The target was the CDI immunity protein domain-containing protein from Helicobacter.

Target sequence: MWYDKEYNEDNKGNMRWEFEIWNFGYSDAFDYCKDIWLAFGYNIIVGEHIDYVETLVWFFSIDDLPCMWCFNDYPPYQYVTLCTRETEENLKRLEEYVKVIVDELNKCVKNNEIEPLM

Starting minibinder sequence: RKEFEVDDVVSTMTAIAKYLKDAGIYFLDAPNEVVDLVDQPSGVLQVENVLIEYSEKEGKVWLEVL

Predicted complex (target, then binder):
């Protein structure tokens, strides 16, 4: 698994930073990563998912940092973005959280606990 | 129109998204729409042609569709 940090346009043409997580999971990927963050001792609050036709969305916070996780069904990938001001500190915090789950997912593959998509 | 009793920012964003979905409106632009909710106890959020009044009362956040 790996992540890409991308500066992407939303549906209204406003730009935002997104962390795309590749080669991992389908619609259950967020629950798996949430459990990893919980096991590392992060404080997680998760809203009920919203099912858009080809997309699942969760609003959540991690150590009081508001975020959104989006699963895109076709092509299958995940991304996470901030639901608060994109300060340098907030972006650095979110990136570190993403690194934690990507590193742990890669350890789980190495230990034959999970299989990558590719 | 719906009224919600919500306790935090995550619940507020989720409730807004669920209401907008019922109206056929996707809330995928939430990061840019909800920034001001974090800093203010009340206000009006406009998503497309829908107006949502939110307010903090009695230690909770309340939503009302206008």
């Amino acid at each position: 698994m790996w992540y890409d940090k991308e500066y992407n346009e939303d549906n209204k043409g406003n730009m935002r930073w997104e962390f795309e997580i590749w080669n991992f999971g389908y619609s259950d990927a967020f629950d798996y990563c949430k459990d990893i963050w919980l096991a590392f001792g992060y404080n997680i609050i998760v809203g009920e998912h919203i099912d858009y036709v080809e997309t699942l969305v969760w609003f959540f916070s991690i150590d009081d940092l508001p975020c959104m996780w989006c699963f895109n069904d076709y092509p299958p990938y995940q991304y996470v973005t901030l639901c608060t001001r994109e300060t340098e500190e907030n972006l650095k915090r979110l990136e570190e959280y993403v690194k934690v789950i990507v590193d742990e997912l890669n350890k789980c593959v190495k230990n034959n606990e999970i299989e990558p998509l590719m | 129109r719906k009224e919600f009793e919500v306790d935090d920012v995550v619940s507020t964003m989720t409730a807004i998204a669920k209401y907008l979905k019922d109206a056929g409106i996707y809330f995928l632009d939430a990061p840019n729409e909800v920034v001001d909710l974090v800093d203010q106890p009340s206000g009006v959020l406009q998503v497309e042609n829908v107006l949502i009044e939110y307010s903090e009362k009695e230690g909770k956040v309340w939503l009302e569709v206008l």

All structures and binding outcomes here were predicted by computer, and none was measured.

The first mutant combined K18->Y and D29->T. Binder K18, on helix 1, had formed a salt bridge with target E48, while D29, in the binder's loop, had lain against target D10 and hydrogen-bonded to the backbone of N11. The pair was predicted to bind worse than the start. No reliable pose emerged; losing the salt bridge may have hurt, but the edits could not be separated.

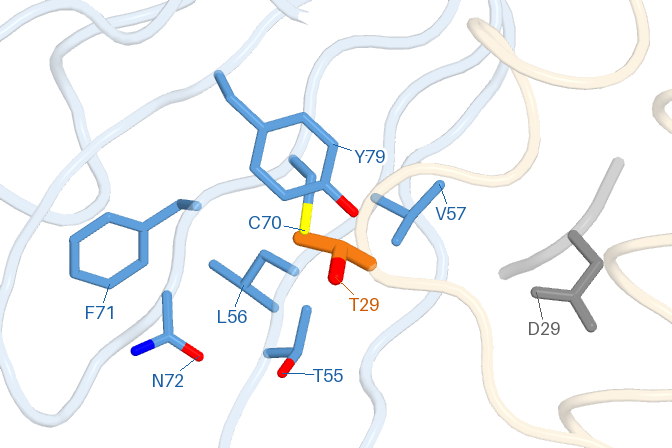
D29->T overlaid on the earlier pose, with the old side chain gray, the new one orange, and target residues including T55, V57, C70 and Y79 blue. The close-ups each come from a single predicted structure, whose polar contacts are dashed; a bond that most other predictions lack is treated as absent in the text.

T14->Q changed a helix 1 residue that had rested against target E48. It was predicted to be strongly deleterious. The binder could not be placed with confidence, perhaps because the longer glutamine did not fit where the helix approached the target.

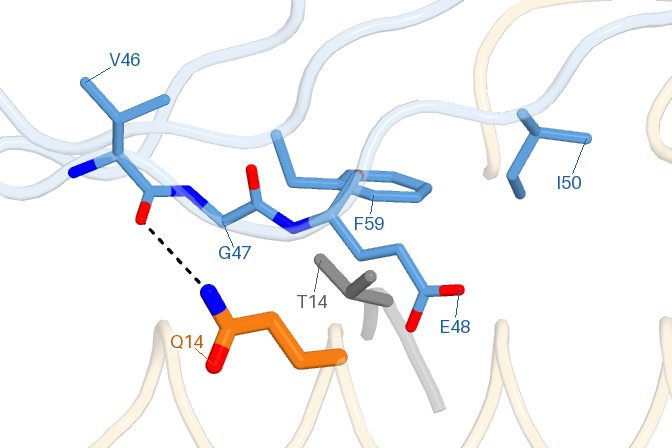
T14->Q with target V46, G47, E48, I50 and F59.

On helix 2, V35->L enlarged a side chain that had touched target T84. This mutant was predicted to bind better and became the running best. The leucine met target C83 instead, while binder M13 lost C83 and binder K21 stopped packing against target D51. Its extra reach may have suited the nonpolar cysteine in this setting.

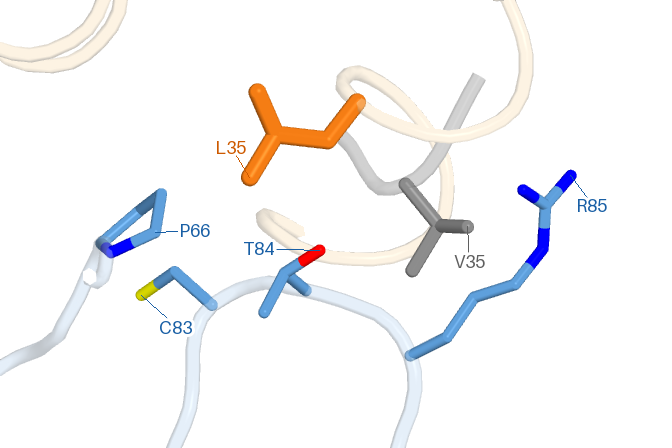
V35->L with target P66, C83, T84 and R85.

V9->T put a hydroxyl on a helix 1 residue that had leaned on target P66. The edit was predicted to be beneficial and was carried forward. Threonine, similar in shape to valine, kept that contact. Elsewhere, binder T14 gained packing against target E48, and binder F27 lost a backbone hydrogen bond to target Y52. These shifts did not clearly explain the gain.

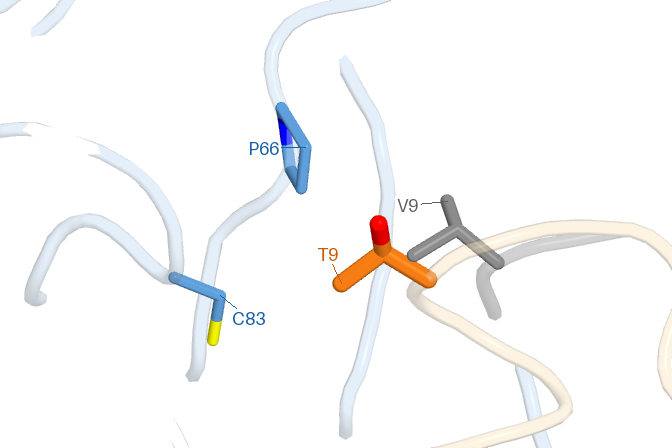
V9->T with target P66 and C83.

The next mutant paired A15->T with the reversion L35->V. Binder A15, on helix 1, had made no consistent target contact, and L35 by then lay against target R16 and C83. Binding was predicted to be better, so both edits entered the running best. T15 also lacked a consistent partner, and V35 retained C83. The contacts offered no explanation, and neither edit could take the credit alone.

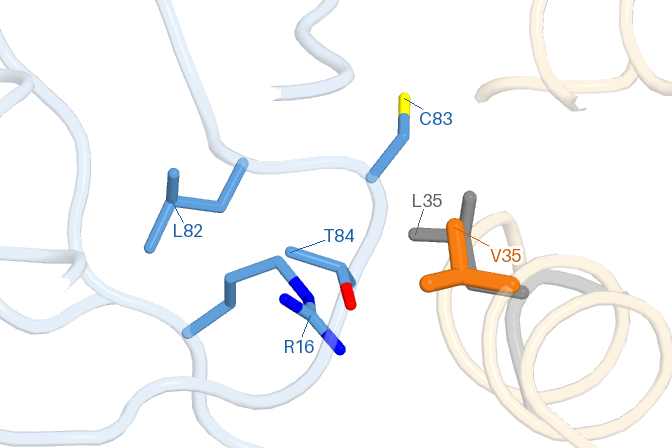
L35->V with target R16, L82, C83 and T84.

V10->K placed a charge on helix 1, where valine had nestled against the target strand residues F59, F60 and S61. The mutant was predicted to bind far worse. Lysine touched target I45, F59 and F60, but binder T14 lost target E48, and binder A17 and K21 both lost target I50. A long, charged side chain on this largely nonpolar patch probably unseated the helix.

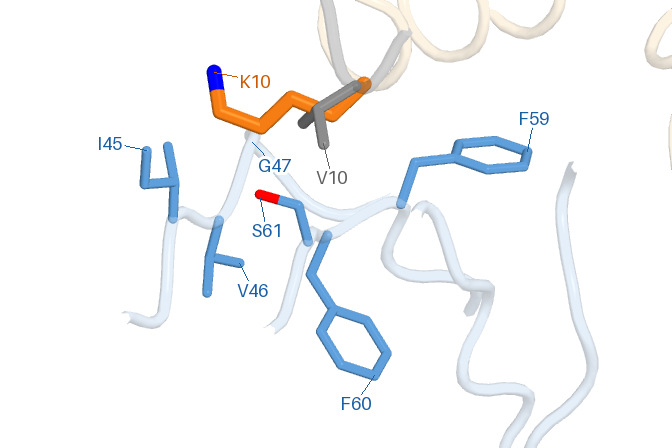
V10->K with target residues including I45, F59, F60 and S61.

L28->P and P31->Y came together. In the binder's loop, L28 had contacted target V57 and M68, while P31, on helix 2, had touched target D10. The combination was predicted to be highly deleterious. P28 lay against target Y52, and Y31 reached target R16, M68, T81 and C83, with a hydrogen bond to the L82 backbone. However, binder D29 lost its backbone bond to target N11, and binder A30 left target K12. Adding one proline and removing another may have reshaped the loop, though either edit could have been responsible.

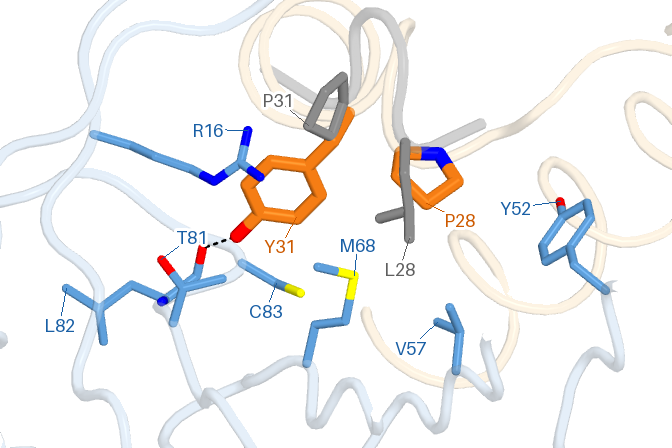
L28->P and P31->Y with target residues including R16, Y52, V57, M68 and C83.

D29->P replaced a loop residue that had hydrogen-bonded to target N11 through both backbone and side chain. Much worse binding was predicted. The proline settled against target D10 and M68, the backbone of binder Y26 bonded to N11, and contacts along helix 1 shifted. Proline has neither an amide hydrogen nor a polar side chain, so it likely could not hold the loop as aspartate had.

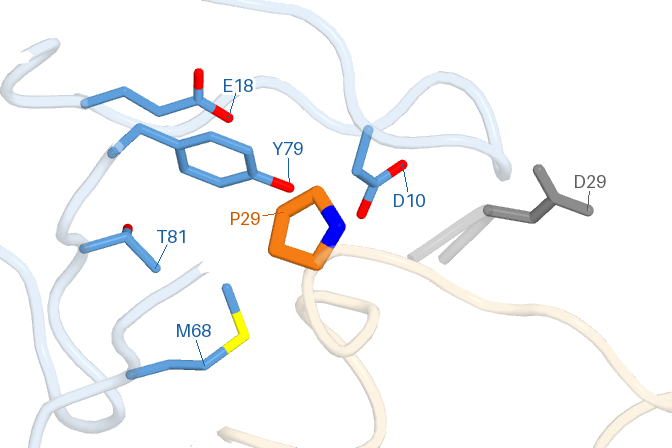
D29->P with target residues including D10, M68 and Y79, the old binder overlaid on the new pose.

L28->D swapped the loop leucine that had covered target V57 and M68 for an acid of similar size. This was predicted to be deleterious. Aspartate gave up both contacts and made a backbone hydrogen bond to target Y79, while neighbouring D29 lost its backbone bond to target N11. A carboxylate was presumably a poor partner for those two hydrophobic side chains.

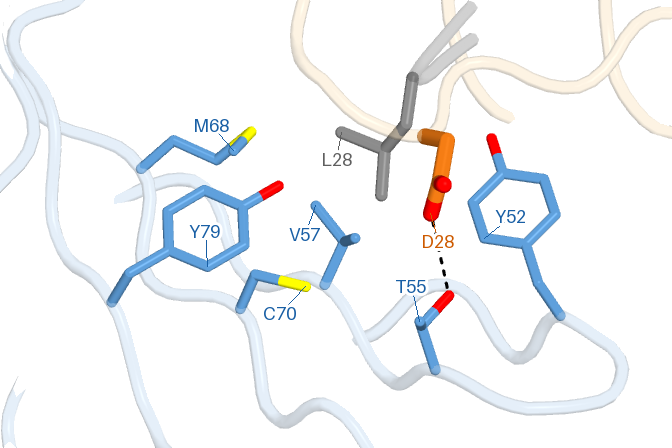
L28->D with target residues including Y52, V57, M68 and Y79.

On helix 2, E33->D shortened an acid that had lain along target K12 and formed a salt bridge with it. The edit was predicted to be neutral and was not kept. Aspartate preserved the bridge without the packing, and binder N32 lost a hydrogen bond to the backbone of target N14. Charge seemed to matter more here than length.

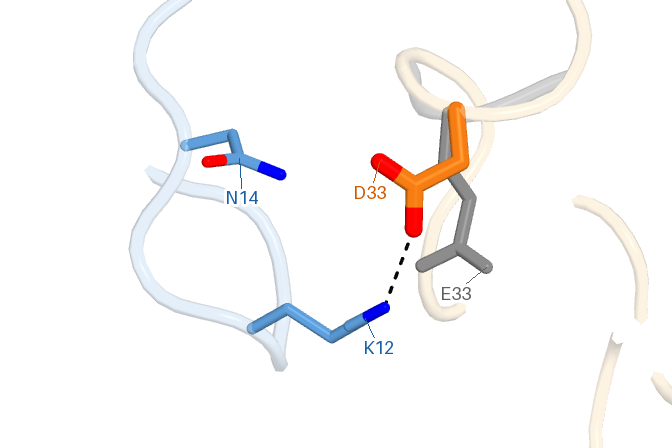
E33->D with target K12 and N14.

M13->I introduced a branched side chain on helix 1, where methionine had rested on target F59. The mutant was predicted to bind worse. Isoleucine kept F59 and added target C83, yet binder A17 and K21 lost target I50, and binder K18 moved its packing from target E48 to I50. The stiffer side chain may have nudged the helix out of position.

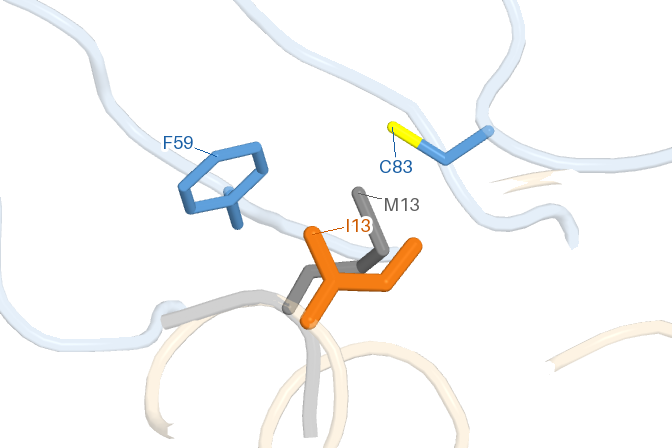
M13->I with target F59 and C83.

V10->Q and K18->D altered two helix 1 residues, the valine against target F59, F60 and S61 and the lysine paired with target E48. Together they were predicted to be severely deleterious, and no dependable pose was found. A polar amide on a nonpolar patch and an acid facing another acid were both plausible causes.

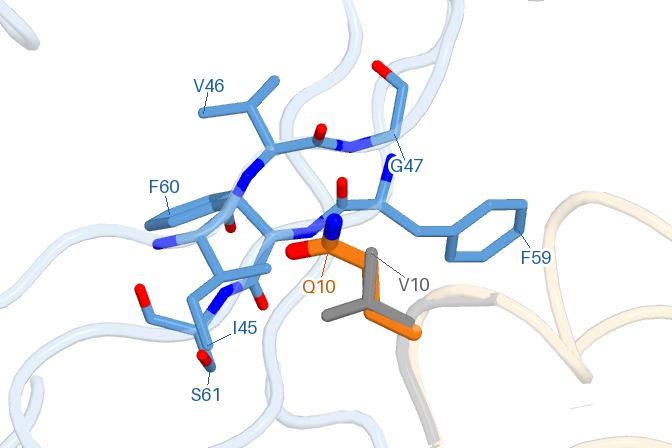
V10->Q overlaid on the earlier pose, with target residues including F59, F60 and S61.

In the binder's loop, Y26->E replaced a tyrosine that had packed against target Y52 and hydrogen-bonded to target T55. Binding was predicted to be far worse. The pose was uncertain, but glutamate probably could not stand in for the ring beside Y52.

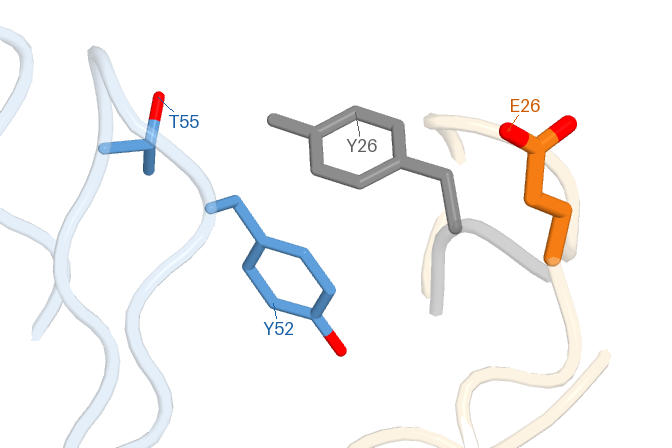
Y26->E overlaid on the earlier pose, with target Y52 and T55.

Y26->L put a nonpolar side chain at the same position, where tyrosine had engaged target Y52 and T55. It too was predicted to bind far worse, again without a trustworthy pose. Hydrophobicity alone appeared insufficient, suggesting that the site needed the aromatic ring, its hydroxyl, or both.

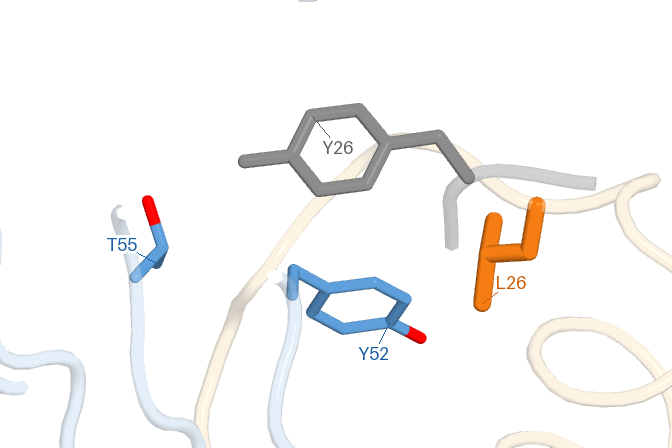
Y26->L overlaid on the earlier pose, with target Y52 and T55.

Another helix 1 mutant joined V10->I to A17->R. The valine had contacted target F59, F60 and S61, and the alanine had sat against target I50 and F59. The pair was predicted to be strongly deleterious and could not be positioned reliably. Both edits added bulk to the binding face, so either might have crowded it.

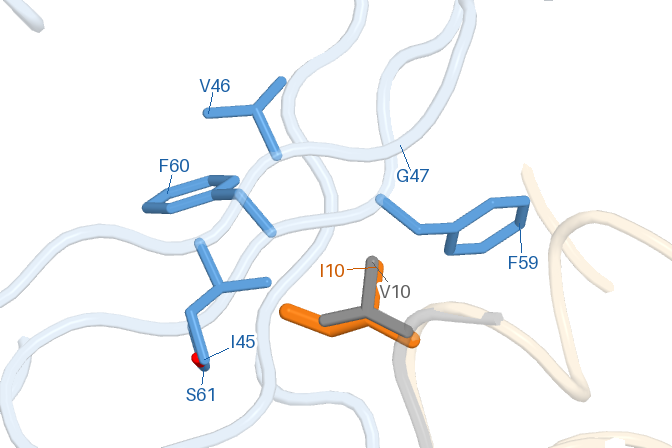
V10->I overlaid on the earlier pose, with target residues including I45, F59, F60 and S61.

A17->R was then made alone, at the alanine tucked against target I50 and F59. It was predicted to bind much worse, with no convincing pose. Arginine was probably too large and too polar for that hydrophobic spot. This edit was enough to account for the preceding result, which left the effect of V10->I unknown.

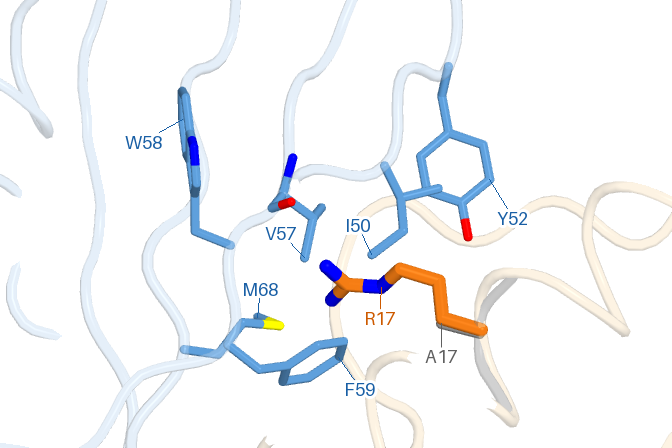
A17->R overlaid on the earlier pose, with target residues including I50, Y52, V57 and F59.

The best design overall was the fifth mutant, which differed from the start by V9->T and A15->T, position 35 having returned to valine. It had a confidently modelled interface and was predicted to bind far better than the start.

Final sequence: RKEFEVDDTVSTMTTIAKYLKDAGIYFLDAPNEVVDLVDQPSGVLQVENVLIEYSEKEGKVWLEVL

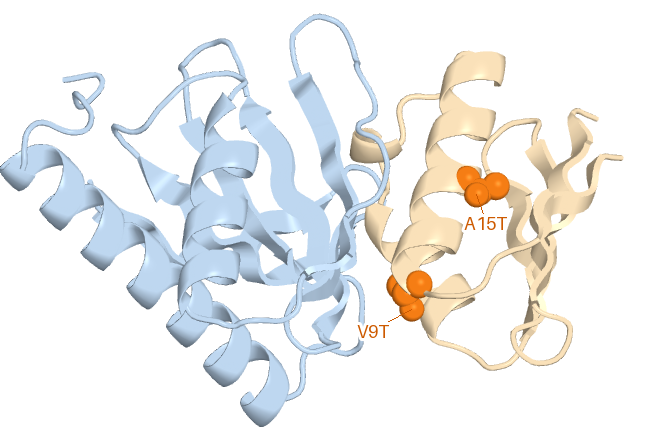
The final complex, with the target pale blue, the binder pale orange, and the side chains changed by V9->T and A15->T as orange spheres.

Taken together, the predictions favored a helix fitted closely against the target surface around F59 and I50. On the binder, that meant a compact nonpolar V10, a flexible M13, a short T14 and a small A17, with K18 opposite target E48. Threonine was preferred to valine at binder position 9, beside target P66, whereas T15 was never tested alone. In the binder's loop, they favored tyrosine at 26 for target Y52 and T55, a hydrophobic residue at 28 for target V57 and M68, and hydrogen bonding from 29 to target N11. Helix 2 looked more tolerant at 33, where either acid paired with target K12, and at 35, where valine and leucine each reached target C83. The predictions argued against long polar or charged side chains at binder positions 10, 14 and 17, isoleucine at 13, replacing Y26, an acid at 28, and proline in the contacting loop.